# A minibinder against an MmcQ/YjbR family protein

The target was an MmcQ/YjbR family DNA-binding protein from Actinomycetes: MTLTWQDVVTMATELPEVAESTWWRSPGLKVAGKGFARLRVEAEGGLALRCDLAEKHALLASGDPAFYTTPHYDGSPYILVDLDRVDEGRLRELLDAAWWLAAPAAARRRRERAADTA

The starting design was a 65-residue minibinder: SIDVENIKDANLLDEALDALIEMAESGKLTREEFREYKRRIGHLKNAAARRDFLRYLAELYEARQ

The site combined basic target residues (K30, K34, R38, R40, R50) with aromatic ones: W24 on a loop, H72 and Y73 on a helix, and Y78 on a strand. Binder helix 1 lay across it, presenting D14, E15, D18, E22 and E25 to the basic side chains. Helix 2 reached target H72, while helix 3 covered target W24.

All structures were computed, and every statement about binding is a prediction drawn from a modelled interface, with nothing measured. Each variant was built on and compared with the baseline, the best design up to that point.

## The W24 loop and the binder's first helix

With L54E, the binder was expected to bind less tightly. L54, on helix 3, had rested against target W24, whereas the glutamate found no stable partner. Binder I2 also left that ring, and Y61 lost its hydrogen bond to the W24 backbone, although Q65 gained one to target R25. A carboxylate was probably a poor substitute for leucine against the largely nonpolar indole.

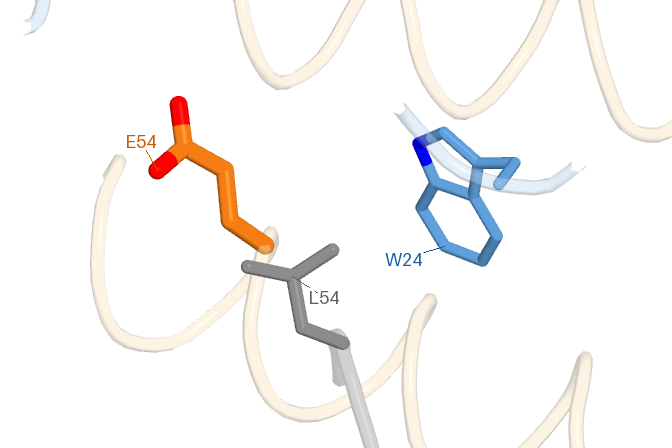
L54E beside target W24, with the old side chain in gray, the new one in orange and the target in blue. The close-ups each come from a single predicted structure, whose polar contacts are dashed; the text follows the consensus of the predictions, so the two can differ.

E15H with E22D, both on helix 1, pushed predicted binding downward. E15 had formed a salt bridge with target K30, while E22 had paired with target R38, hydrogen-bonded to target S26 and lain against W24. The variant could not be placed reliably. Removing one acid and shortening another may have spoiled the charge pairing, but their effects could not be separated.

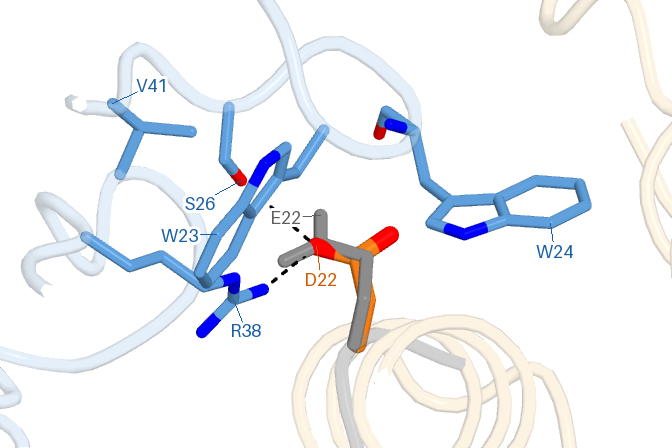
E22D among target W23, W24, S26, R38 and V41.

The variant carrying A19R and I21S had far lower predicted affinity than the baseline. These helix 1 positions had touched target W24 and Y73, respectively, and again no dependable pose emerged. A long cation might have crowded the tryptophan, and serine would have offered the tyrosine little nonpolar surface; either could have contributed.

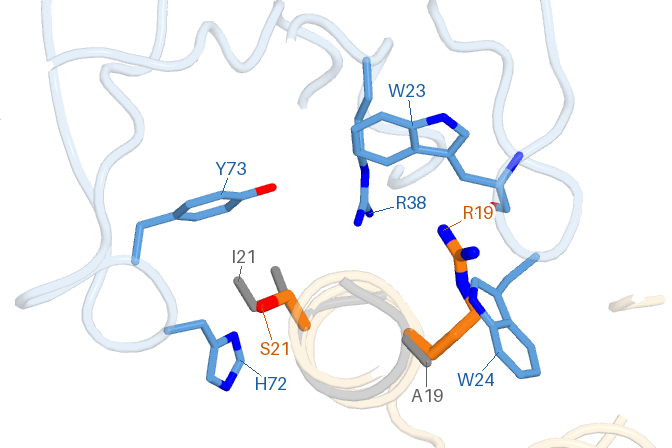
A19R and I21S laid onto the earlier design's pose, with target W23, W24, R38, H72 and Y73.

## Around target H72

For D14G with F34Y, the model indicated impaired binding. Glycine gave up the salt bridges from helix 1 to target K34 and R50. On helix 2, Y34 stayed against target H72 and added a hydrogen bond to its backbone, while binder E25 stopped packing on that histidine. The lost charge pairing was a plausible cause, though neither mutation was tested alone.

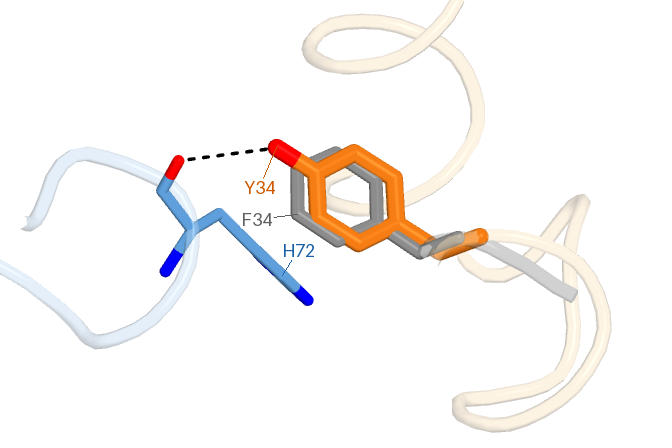
F34Y next to target H72.

Within the binder, A24G greatly increased predicted affinity, and this variant became the baseline. The helix 1 alanine had leaned on target H72; glycine instead made a backbone hydrogen bond to it. Binder E25 also gained packing on target T70, and Q65 a hydrogen bond to target R25. Glycine usually costs a helix some stability, but here removing the methyl group probably allowed a closer approach.

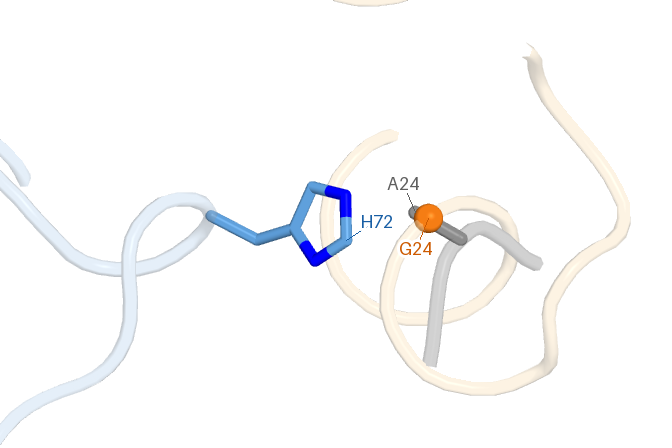
A24G next to target H72.

The binder with E22S and G24H was predicted to fall far short of the new baseline. S22 hydrogen-bonded to target R38 but lacked glutamate's salt bridge and its contacts with target W24 and S26. H24 lay against target H72, and neighbouring binder E25 lost its hold on target T70. Both the missing charge and the added bulk could have hurt.

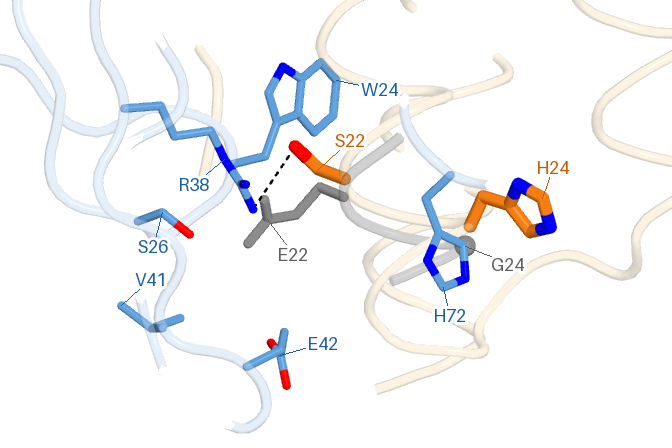
E22S and G24H with target W24, S26, R38, V41, E42 and H72.

## The target's tryptophans and the strand surface beside them

With I2V and Y61W, the binder was expected to bind more tightly, and both mutations joined G24 in the baseline. V2, in the N-terminal loop, touched target W23 and W24 as isoleucine had. W61, on helix 3, stayed on target W24 but gave up tyrosine's hydrogen bond to that residue's backbone and its contact with R25. Binder N11 gained a hydrogen bond to the backbone of target A32. The broader ring may have packed better, but the contacts did not clearly explain the gain.

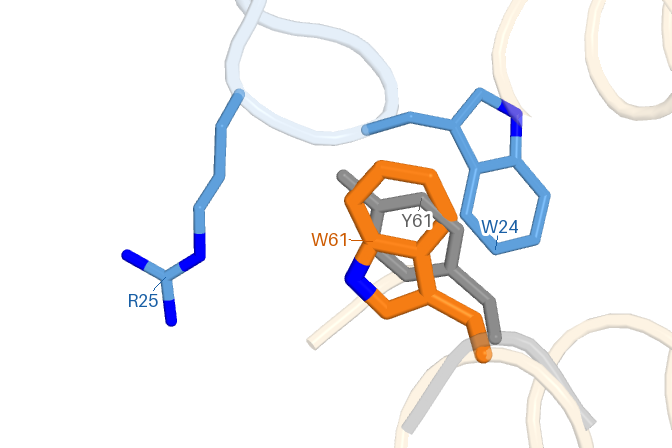
Y61W beside target W24 and R25.

Together, D18F and R31E moved predicted binding downward. On helix 1, F18 exchanged aspartate's salt bridge to target R38 and hydrogen bond to Y78 for packing against target W23, R38, Y73 and Y78. On helix 2, E31 hydrogen-bonded to target H72, where arginine had made no lasting contact. Losses elsewhere, including the hydrogen bond from binder E25 to target T70, may have outweighed these additions.

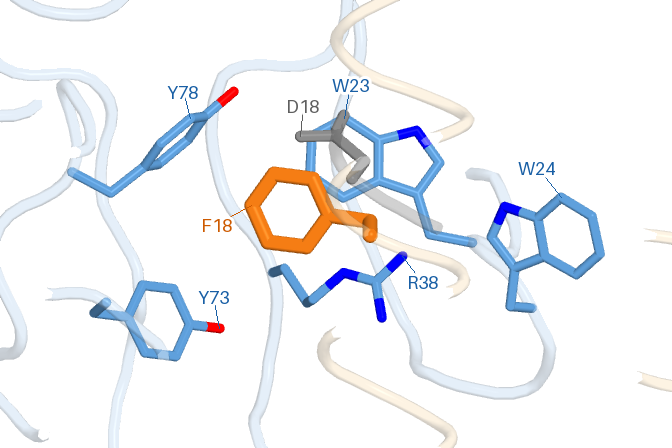
D18F among target W23, W24, R38, Y73 and Y78.

A variant with L17K, D18F and A19I, all on helix 1, roughly matched the baseline in predicted affinity. K17 lost leucine's glancing contact with target P77, F18 again settled among the target's aromatic rings, and I19 touched target W24 as alanine had. Binder N11 lost its hydrogen bonds to the backbone of target A32 and G33, so gains and losses may have cancelled.

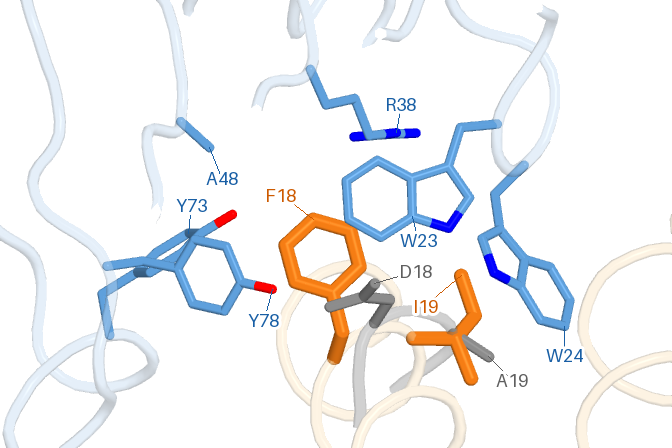
D18F and A19I with target W23, W24, R38, A48, Y73 and Y78.

For L17K alone, the model returned essentially unaltered binding. Leucine had only grazed target P77, and lysine held no steady contact, as might suit a position at the rim. Small shifts accompanied it: binder I21 reached target H72, while N11 let go of the target backbone.

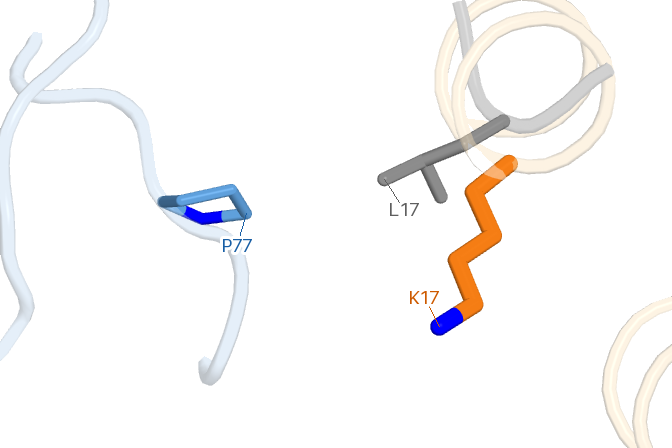
L17K near target P77.

## The salt bridges and the flanking rings

Combining A10E, D14E and F34Y decreased the binder's predicted affinity. On helix 1, E10 lost the backbone hydrogen bond that alanine had made to target K34, though E14 preserved the salt bridges to target K34 and R50. Y34 again bonded to the backbone of target H72, while binder K38 lost its bond to that of target D74. Keeping the charge at position 14 was thus not enough, but no single mutation could be blamed.

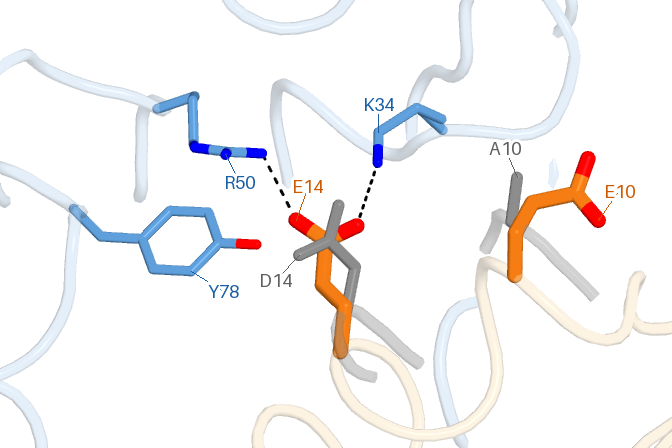
A10E and D14E with target K34, R50 and Y78.

The binder with E25Q was predicted to underperform the baseline by a wide margin. E25, on helix 1, had formed a salt bridge with target R40, hydrogen-bonded to T70 and H72, and packed against Y73. Glutamine made only a hydrogen bond to R40. Because the two side chains are nearly the same size, the negative charge probably held this network together, despite the nearby acid of target E42.

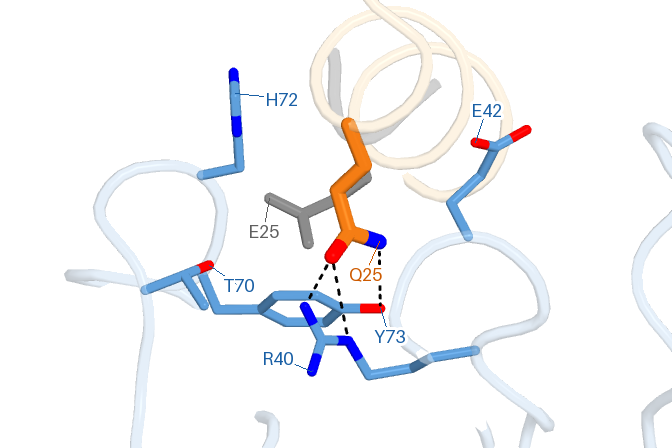
E25Q among target R40, E42, T70, H72 and Y73.

With F34Y and W61I, the binder was expected to bind far less tightly. Y34 engaged target H72 as in earlier variants, and I61 still touched target W24, but binder D18 lost its salt bridge to target R38. Isoleucine may have covered W24 less well than a flat ring. However, every variant containing F34Y had fared worse, so the tyrosine could not be cleared.

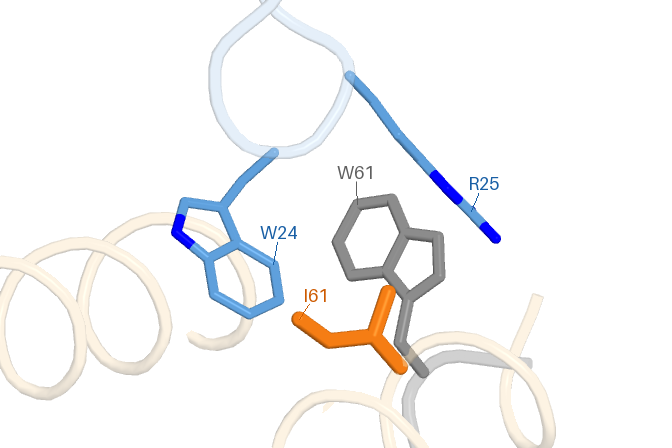
W61I beside target W24 and R25.

## The centre of the site and its rim

On its own, D18F left predicted binding basically where it was. The ring lay against target W23, W24, R38, A48, Y73 and Y78, and binder E22 gained a salt bridge to target R40. This packing apparently just repaid the loss of aspartate's polar bonds and of those from binder N11 to the target backbone.

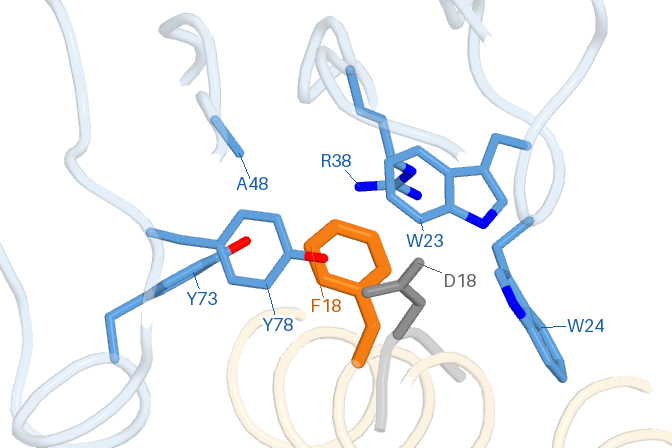
D18F among target W23, W24, R38, A48, Y73 and Y78.

The R31E variant also had about the baseline's predicted affinity. Neither arginine nor glutamate engaged the target consistently from this helix 2 position, which may explain why the charge reversal was tolerated. Binder D18 lost its salt bridge to target R38 without evident cost.

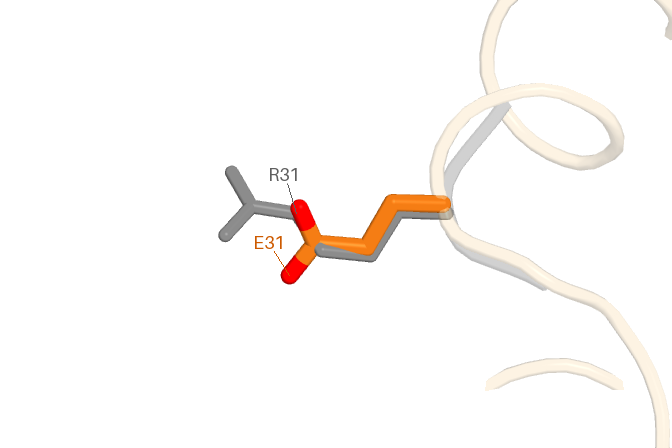
R31E, with no target residue close enough to be drawn.

For F34S, the model pointed to impaired binding. Phenylalanine had packed against target H72, which serine scarcely reached. Hydrogen bonds from binder E25 to H72 and from binder K38 to the target D74 backbone disappeared, although the backbone of binder G24 gained one to H72. The large ring probably helped seat the histidine against the binder.

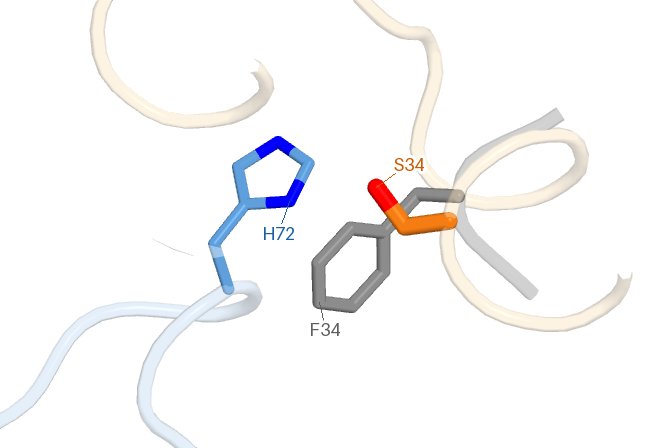
F34S next to target H72.

Within the binder's N-terminal loop, V2M did not appreciably alter predicted affinity. Methionine failed to keep valine's contacts with target W23 and W24, while binder E62 gained a salt bridge to target R25. The loop's packing therefore seemed either minor or easily compensated.

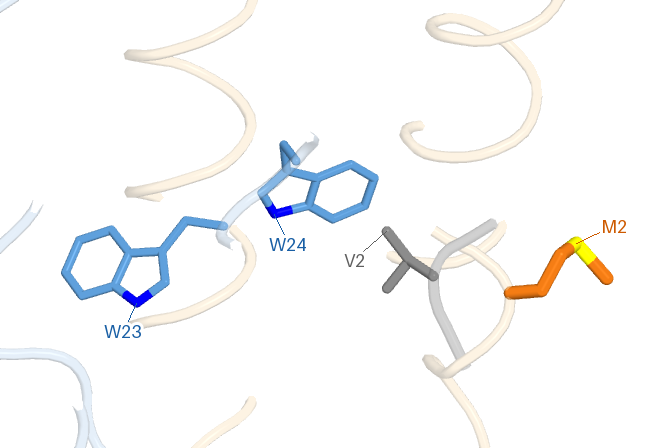
V2M near target W23 and W24.

The binder with L17K, D18F and R31E was predicted to outbind the baseline, and all three mutations were carried forward. The pose shifted. F18 lay against target W23, W24, R38, A48, Y73 and Y78, and E31 both packed on and hydrogen-bonded to target H72. Binder I21 also reached H72 and E22 paired with target R40, while N11 released the target backbone.

Each mutation had been neutral alone, and D18F with R31E had been unfavorable, so the gain belonged to the combination. K17 had no steady target contact; it may have favored the new pose indirectly, but the contacts did not show how.

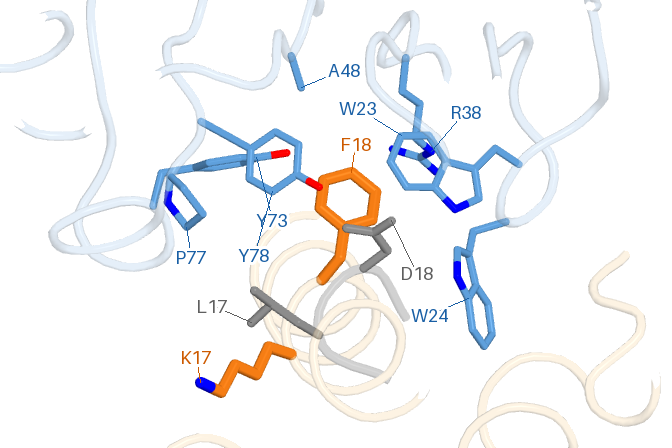
D18F and L17K with target W23, W24, R38, A48, Y73, P77 and Y78.

With V2L, S26E and W61K, the binder was expected to bind much less tightly than that baseline. L2 still touched target W24. On helix 1, E26 put an acid beside target E42, where serine had packed, and K61 kept its contacts with target W24 and R25 but brought a positive charge to the arginine. Salt bridges from binder K28 to target E42 and from binder E22 to target R40 were lost. Charge repulsion and the missing ring were both plausible causes, though neither was isolated.

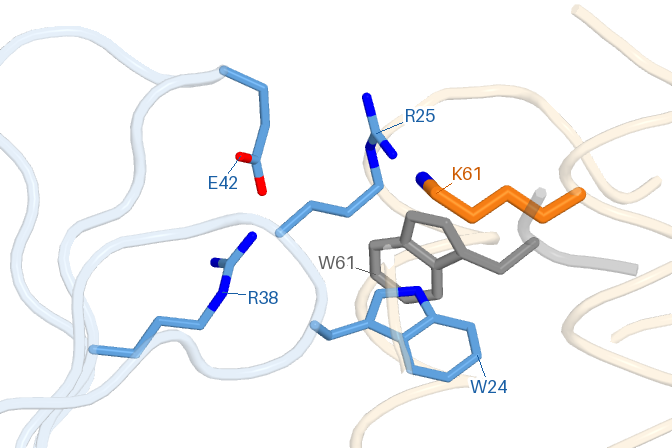
W61K with target W24, R25, R38 and E42.

## The whole interface

The best design carried I2V, L17K, D18F, A24G, R31E and Y61W. Its interface was modelled with confidence, and it was predicted to bind far better than the starting design.

Its sequence was: SVDVENIKDANLLDEAKFALIEMGESGKLTEEEFREYKRRIGHLKNAAARRDFLRYLAELWEARQ

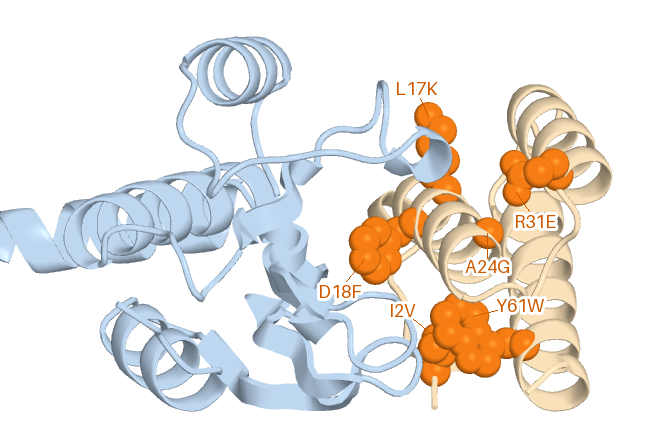
The final complex, with the target in pale blue, the binder in pale orange and side chains that differ from the start as orange spheres.

The predictions favored an acidic helix laid across the target's basic residues. Binder E25 was the clearest case, joining target R40, T70 and H72 in a way glutamine could not. E22 against target R38 and D14 against target K34 also looked worth keeping, though that evidence came from combined mutations.

Around target H72, they favored glycine at binder position 24 and phenylalanine at 34, with nonpolar I21 alongside. Around target W24, they favored leucine at 54 and, less certainly, an aromatic ring at 61. Position 18 accepted either aspartate or phenylalanine, the ring bringing a predicted gain only together with K17 and E31. Position 2 was more forgiving.

The changes to avoid were neutralizing binder E25, shrinking F34 to serine and putting charge into the packing around target W24. Combined mutations also cast suspicion on bulk at binder position 24, tyrosine at 34 and an acid at 26, facing target E42.